# Shaping a nanobody against a RelE/ParE family toxin

The target is a bacterial RelE/ParE family toxin from a type II toxin-antitoxin system. Its site is mostly helical, with a short strand and loop at one edge, and mixes charged, aromatic and aliphatic side chains.

Target sequence: MEVLWSARASEDIERIYWRIRASNPVAAREVVQTLYDGCSALREFPNRGRVGRMKGRRELVFPSLPYIVVYQFKEHAVEISRIYHGAQDWP

Starting nanobody: DVQLVESGGGVVQPGGSLRLSCVASGYDSDDYRIGWYRQAPGKEREKVAHIFLNFLRVYADSAKGRFTISRDESKNTVYLQMNSLRPEDTAAYYCRATQAYSGESYWGQGTLVTVSS

A model of the two together, with the target as the first chain:
């Protein structure tokens, strides 16, 4: 199963990088790598995330990071829709 | 100053392959995403793919499954491997470096790709 990134999700992960980089460049790279690797693993394990708050969406959570990846199934693919900070008020 | 030089364009038959190269200088690679855009005659320039931090790769729908973006940091070069080319891939291909937080960007001169029988 292919993993696709929406434009918005791409903006989200890049924004996370530069936000952290201002104070800790090494951590910024590690956080983004962890998020990216987790999303990429959905190619093999697409149901790994929990059923999400929104109908038709699933959520990938990370034990050591305050981020939630929202994704959905498309024809023959998994699409990464958004990446939220866990403290954000989001649907 | 950021300088971008593209190469590798040419004429190829449908189903063929090309590898485009973008040699980049004058920037800190961690602060820029490097991408490929294309512009067909009479159309607007569109994103094909970009790479950030040597591993975060994003592709347009038209490129998925056929094109691969990669970076060789030792050569300051970003590649676009294009396989299974179609006539609709005919365009000028441009390399673009975009600073992640400011949005400031730089363009190369472009390299022409023609896919025709």
């Amino acid at each position: 199963m292919e993993v696709l990134w929406s434009a918005r999700a791409s903006e989200d992960i890049e924004r996370i990088y530069w936000r952290i980089r201002a104070s800790n460049p090494v951590a910024a790279r590690e956080v983004v790598q962890t998020l990216y690797d987790g999303c990429s693993a959905l190619r093999e394990f697409p149901n790994r995330g929990r059923v999400g708050r929104m109908k038709g969406r699933r959520e990938l959570v990370f034990p050591s990071l305050p981020y939630i990846v929202v994704y959905q199934f498309k024809e023959h693919a998994v699409e990464i829709s958004r990446i939220y900070h866990g403290a954000q008020d989001w649907p | 100053d950021v300088q971008l030089v593209e190469s590798g364009g040419g004429v190829v038959q449908p189903g063929g392959s090309l590898r485009l190269s973008c040699v980049a200088s004058g920037y800190d690679s961690d602060d820029y995403r490097i991408g490929w855009y294309r512009q067909a005659p009479g159309k607007e320039r569109e994103k094909v793919a970009h790479i950030f931090l040597n591993f975060l790769r994003v592709y347009a729908d038209s490129a998925k499954g056929r094109f691969t973006i990669s970076r060789d940091e030792s050569k300051n070069t970003v590649y676009l491997q294009m396989n299974s080319l179609r006539p609709e891939d005919t365009a000028a291909y441009y390399c673009r470096a975009t600073q992640a937080y400011s949005g400031e960007s730089y363009w190369g001169q472009g390299t022409l790709v023609t896919v025709s029988s």

All structures and binding outcomes here are computed predictions, with no measurements behind them. Each step mutates the baseline, the best nanobody so far. Numbering is sequential along each chain and follows no antibody scheme.

## Step 1: Asp30 to Leu, Val58 to Thr

In the nanobody, CDR1's Asp30 forms a salt bridge with target Arg29, and CDR2's Val58 grazes target Ser10. Predicted binding is weaker, so the baseline stays. The mutant cannot be placed reliably; losing the charge pair is a plausible cause, but the mutations are not separated.

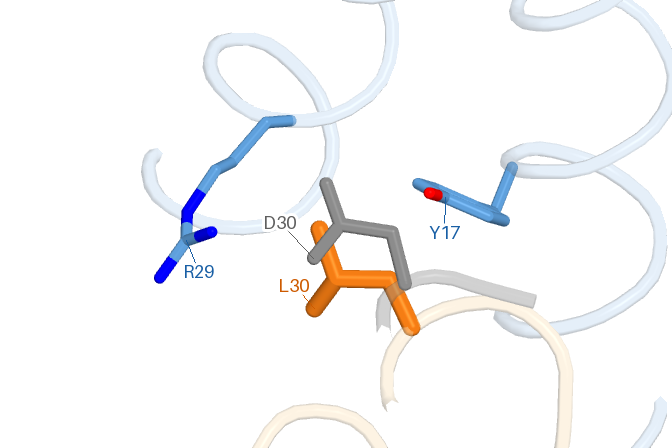
Asp30 to Leu near target Tyr17 and Arg29, with the old side chain gray, the new one orange and target residues blue. The close-ups each come from a single predicted structure, whose polar contacts are dashed; only those that persist from model to model count as bonds in the text.

## Step 2: Arg33 to His

Arg33, in CDR1, lies against target Glu14 and forms a salt bridge with it. The mutant is a poorer predicted binder and is dropped. Its placement is uncertain, but histidine, shorter and mostly neutral, probably cannot replace that bridge.

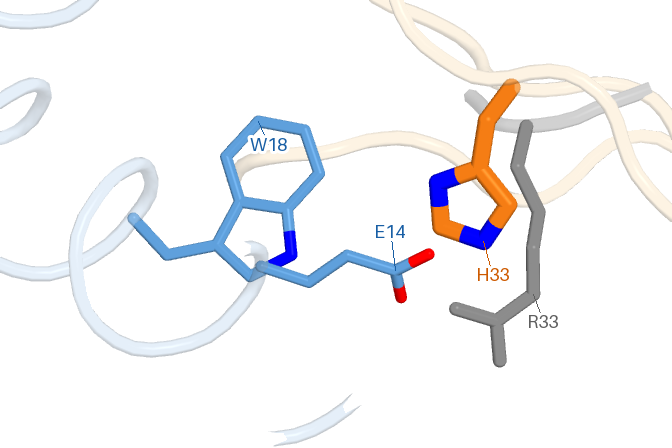
Arg33 to His near target Glu14 and Trp18.

## Step 3: Leu53 to Phe

CDR2's Leu53 rests on target Tyr17 and Val32 and has a backbone hydrogen bond to Arg29. Predicted binding is stronger, and Phe53 joins the baseline. It keeps both nonpolar contacts and trades the hydrogen bond for packing against Arg29, suggesting that a broad ring covers this patch better. Binder His50 also switches its hydrogen bond from target Glu14 to Ser10.

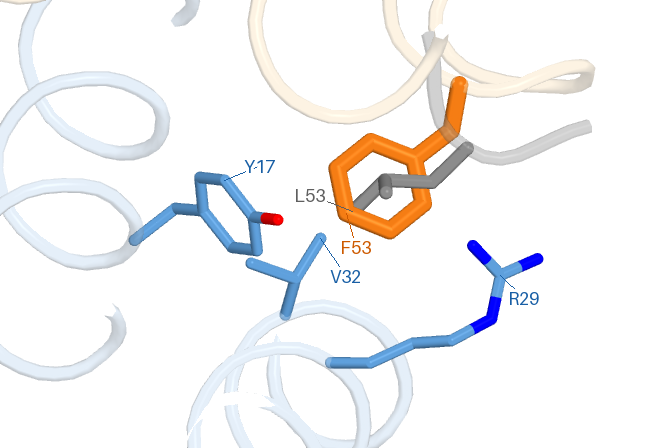
Leu53 to Phe among target Tyr17, Arg29 and Val32.

## Step 4: Asp30 to Glu, Phe52 to Glu, Phe53 to Ile

All three original residues touch target Tyr17. Asp30 also pairs with target Arg29, Phe52 meets Glu14, and Phe53 covers Arg29 and Val32. The combination is predicted to destabilize the complex greatly and is discarded. No dependable structure emerges, though repulsion between Glu52 and target Glu14 could compound the loss of two rings.

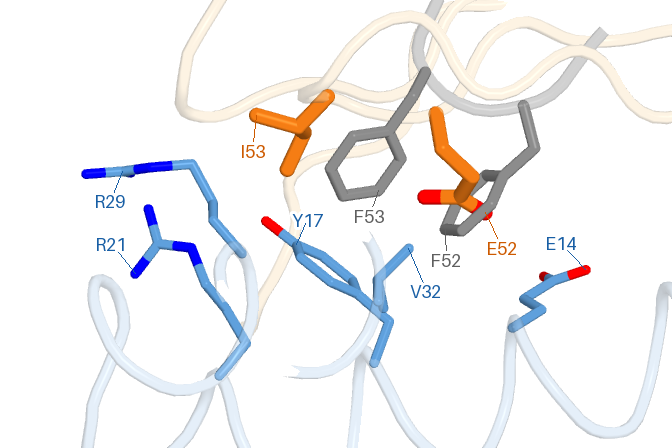
Phe53 to Ile and Phe52 to Glu near target Glu14, Tyr17, Arg29 and Val32.

## Step 5: Phe55 to Ile

Phe55, in CDR2, lies across target Val32, Gln33 and Tyr36. Predicted binding is far weaker, so Phe55 stays. Without a reliable model, one can only suspect that this baseline depends on the ring's reach.

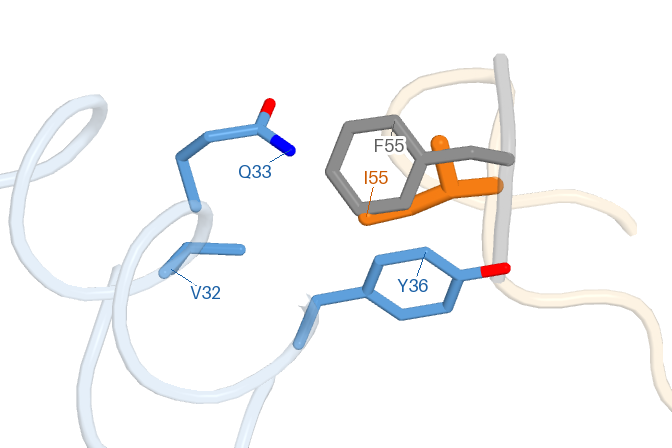
Phe55 to Ile beside target Val32, Gln33 and Tyr36.

## Step 6: Ile34 to Met, Gln99 to His, Ala100 to Leu

CDR1's Ile34 makes no lasting target contact, while in CDR3, Gln99 touches target Trp18 and Ala100 touches Glu14. The result is a better predicted binder, and all three mutations carry forward. Met34 still lacks a steady contact, His99 keeps Trp18, and Leu100 reaches target Tyr17 as well as Glu14. That added nonpolar coverage may help, though no mutation can be credited alone.

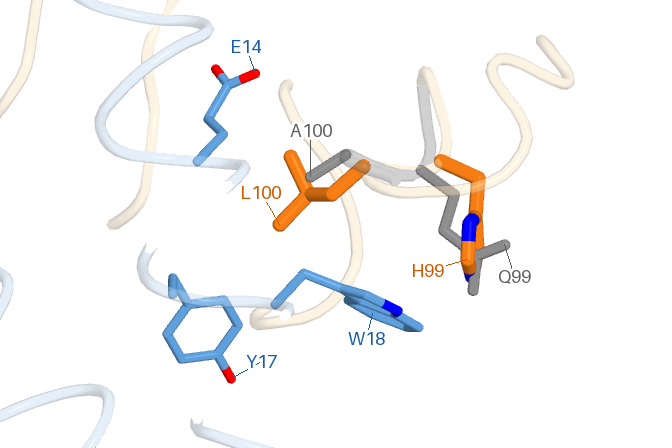
Ala100 to Leu and Gln99 to His near target Glu14, Tyr17 and Trp18.

## Step 7: Arg33 to Ile, Val58 to Leu

Arg33 pairs with target Glu14, and Val58 now sits against target Trp5 and Ser6. Predicted binding is much weaker, and the pair is rejected. The bound geometry is uncertain. As in step 2, removing the positive charge is a likely cost, although the larger Leu58 may contribute.

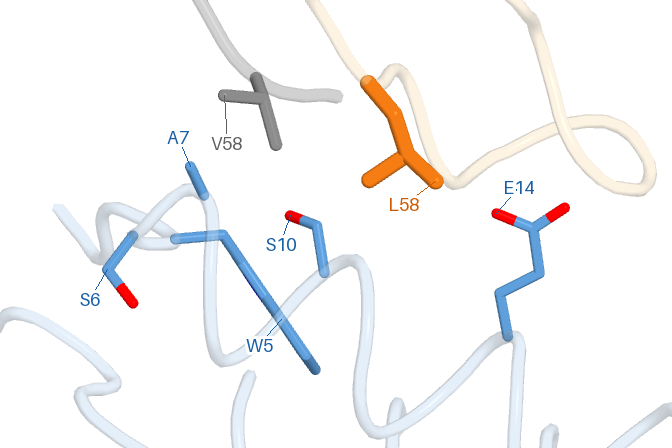
Val58 to Leu near target Trp5, Ser6, Ala7 and Ser10.

## Step 8: Leu56 to Val

CDR2's Leu56 contacts target Trp5, Ser10, Ile13 and Tyr36. Predicted binding is essentially unchanged, and the baseline keeps leucine. Valine loses Tyr36, and binder Phe55 loses a backbone hydrogen bond to it, but valine's remaining contacts apparently suffice.

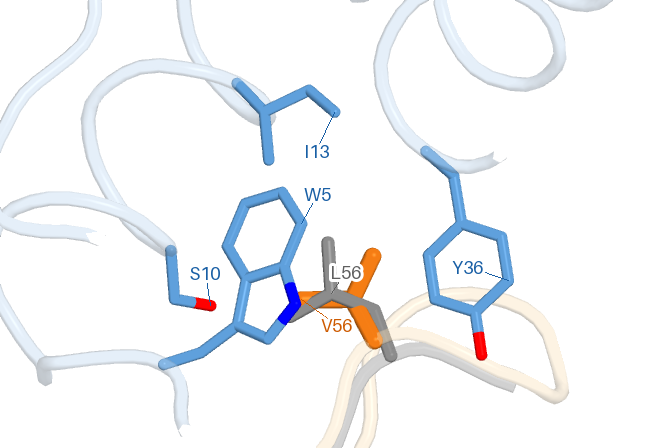
Leu56 to Val among target Trp5, Ser10, Ile13 and Tyr36.

## Step 9: Phe52 to Ser, Tyr101 to Gly

Phe52 spans target Ile13, Glu14, Tyr17 and Val32, while CDR3's Tyr101 leans on target Trp18. Together the mutations are predicted to stabilize the complex, and both are kept. Ser52 hydrogen-bonds to Glu14, and Gly101 hardly reaches Trp18. Binder Phe53 exchanges target Arg29 for Glu14, and Phe55 loses target Gln33. A hydroxyl may suit the acidic Glu14 better than a ring does, though its effect is not isolated.

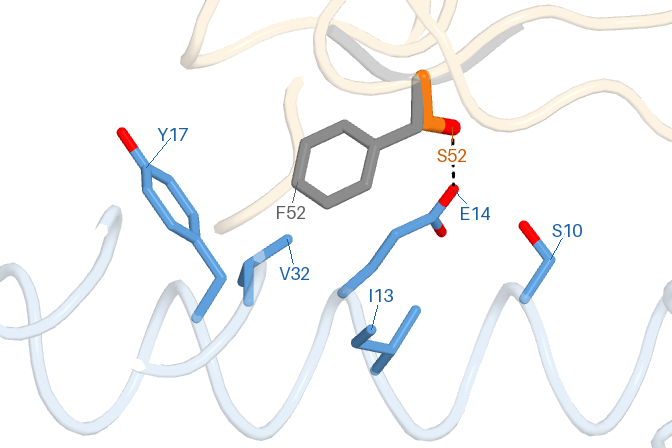
Phe52 to Ser near target Ile13, Glu14, Tyr17 and Val32.

## Step 10: Phe53 to Leu

Phe53 now covers target Glu14, Tyr17 and Val32. Restoring leucine gives a poorer predicted binder, so the ring remains. Leu53 misses Glu14, and binder Val58 loses target Ser6 and Ala7. Together with step 3, this suggests that phenylalanine fills the space better.

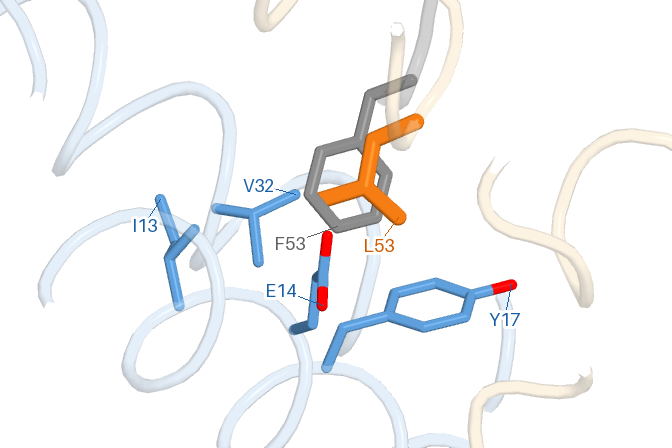
Phe53 to Leu beside target Ile13, Glu14, Tyr17 and Val32.

## Step 11: Asp28 to Arg, Ser52 to Thr, Leu100 to Ile

CDR1's Asp28 brushes target Arg21, Ser52 hydrogen-bonds to target Glu14, and Leu100 touches Glu14 and Tyr17. Predicted binding is weaker, and none is retained. Thr52 preserves the hydrogen bond, but Arg28 brings a like charge near Arg21 and Ile100 loses Tyr17. Either repulsion or reduced packing could be responsible.

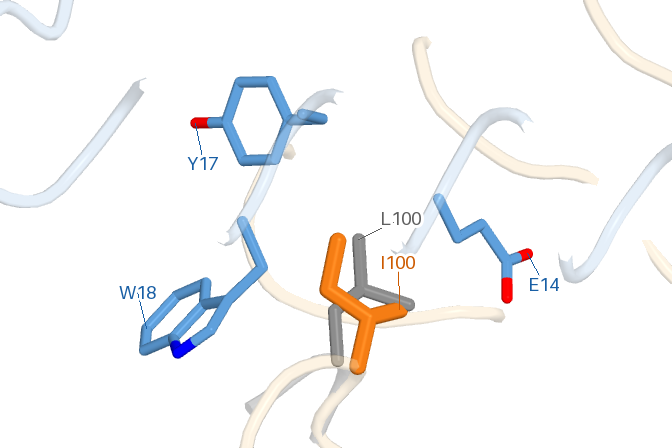
Leu100 to Ile near target Glu14, Tyr17 and Trp18.

## Step 12: Phe53 to Tyr, Gly101 to Phe

Phe53 sits on target Glu14, Tyr17 and Val32, while Gly101 only skims target Trp18. This mutant is a far poorer predicted binder and is set aside. Tyr53 keeps the same partners and Phe101 gains packing against Trp18, so the contacts do not explain the decline.

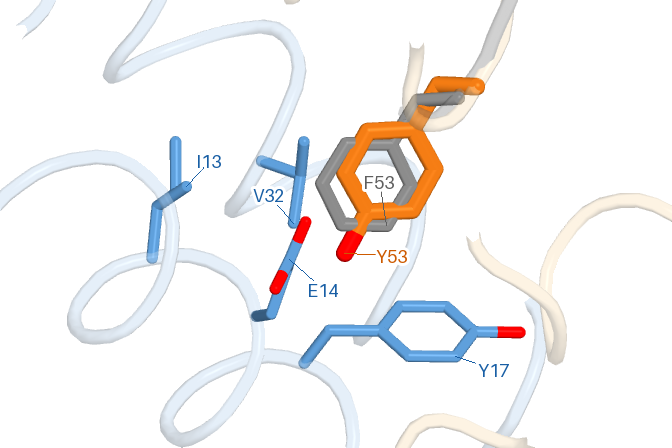
Phe53 to Tyr among target Ile13, Glu14, Tyr17 and Val32.

## Step 13: Asp30 to Leu, Gly101 to Ser

Asp30 holds its salt bridge to target Arg29, and Gly101 lies at the fringe of target Trp18. Predicted binding is much weaker, leaving the baseline unchanged. Ser101 gains a hydrogen bond to Trp18, while Leu30 touches Arg29 without balancing its charge. The missing bridge, shared with step 1, is the likelier cause.

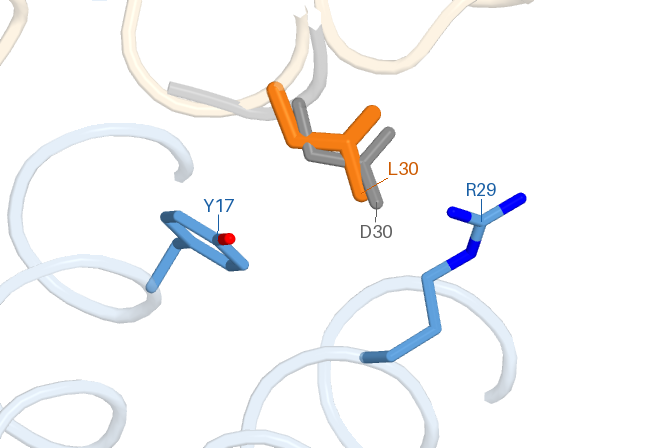
Asp30 to Leu beside target Tyr17 and Arg29.

## Step 14: Asp30 to Gly, Ser52 to Asp, Phe53 to Leu

Asp30 pairs with target Arg29, Ser52 bonds to target Glu14, and Phe53 covers Glu14, Tyr17 and Val32. The set is predicted to destabilize the complex severely and is dropped. No trustworthy arrangement is found. A lost salt bridge, an acid facing Glu14 and the leucine disfavored in step 10 may all contribute.

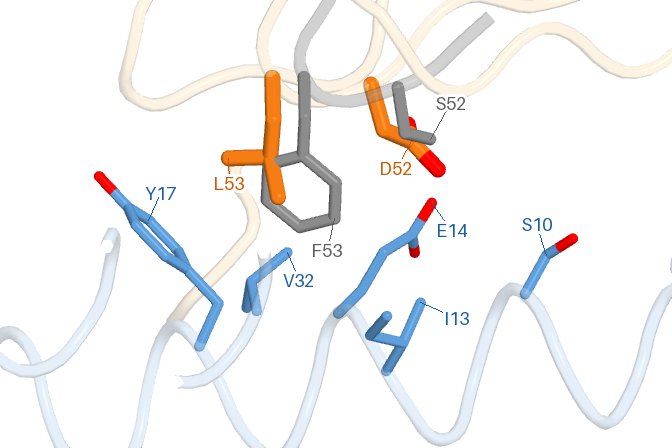
Phe53 to Leu and Ser52 to Asp near target Glu14, Tyr17 and Val32.

## Step 15: Asp31 to Tyr, Leu56 to Trp

CDR1's Asp31 forms a salt bridge with target Arg21, hydrogen-bonds to Tyr17 and touches Trp18. Leu56 meets target Trp5, Ser10 and Ile13. Predicted binding is far weaker, so neither mutation is kept. Tyr31 retains packing but loses both polar interactions. Trp56 adds target Tyr36, yet binder His50 and Val58 lose contacts, so crowding may add to the cost.

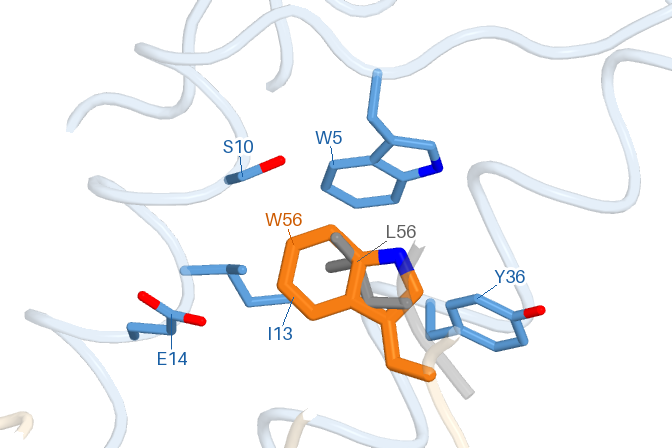
Leu56 to Trp among target Trp5, Ser10, Ile13 and Tyr36.

## Step 16: Phe55 to Ile

In this baseline, Phe55 touches target Val32 and Tyr36. The mutant is a better predicted binder, and Ile55 is adopted. It rests against Tyr36 and makes a backbone hydrogen bond to it, while binder Phe53 gains one to target Arg29. The same mutation is strongly disfavored in step 5; perhaps the intervening mutations reseat CDR2 so that a smaller side chain fits.

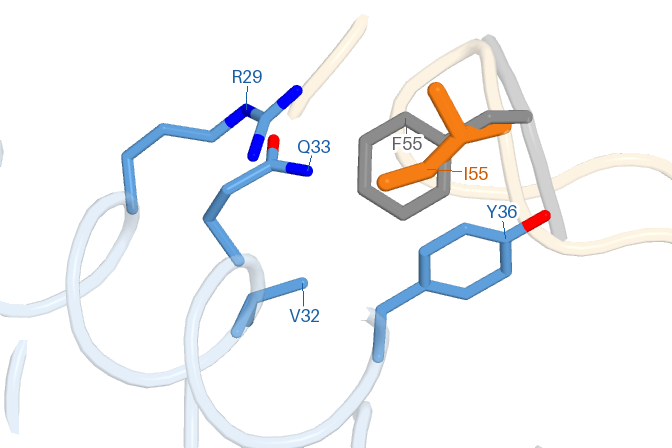
Phe55 to Ile near target Arg29, Val32, Gln33 and Tyr36.

## The resulting design

The best design overall combines the mutations of steps 3, 6, 9 and 16: Met34, Ser52, Phe53, Ile55, His99, Leu100 and Gly101. Its predicted binding is far stronger than the starting nanobody's, and its interface is modelled with confidence.

Final nanobody: DVQLVESGGGVVQPGGSLRLSCVASGYDSDDYRMGWYRQAPGKEREKVAHISFNILRVYADSAKGRFTISRDESKNTVYLQMNSLRPEDTAAYYCRATHLGSGESYWGQGTLVTVSS

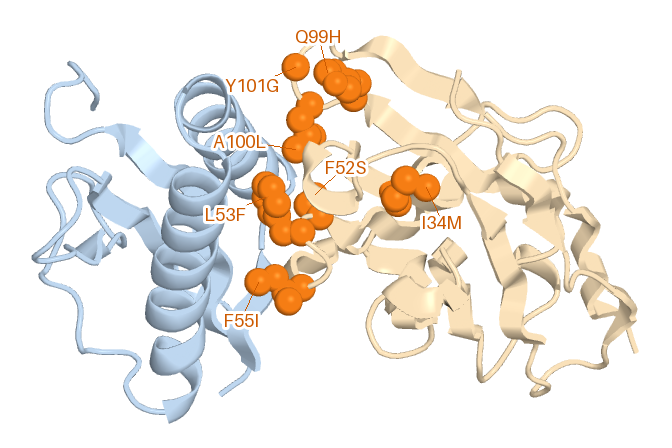
The whole final complex, with the target pale blue, the binder pale orange and side chains that differ from the start as orange spheres.

## What this target wants from a binder

The predictions favor complementary charges in CDR1: Asp30 for target Arg29, Asp31 for target Arg21 and Arg33 for target Glu14, though only Arg33 is tested alone.

In CDR2, they favor Phe53 over target Tyr17 and Val32, and a small hydrogen-bonding Ser52 beside Glu14, at least when paired with Gly101. Position 55 suits a hydrophobic residue against target Tyr36, with the preferred size depending on the rest of the binder. Position 56 accepts leucine or valine against target Trp5 and Ile13. In CDR3, the favored combination places His99 on target Trp18 and Leu100 on Tyr17.

The predictions argue against removing the CDR1 salt bridges, placing an acid beside target Glu14 or a base beside Arg21, and adding bulky rings merely to gain contact.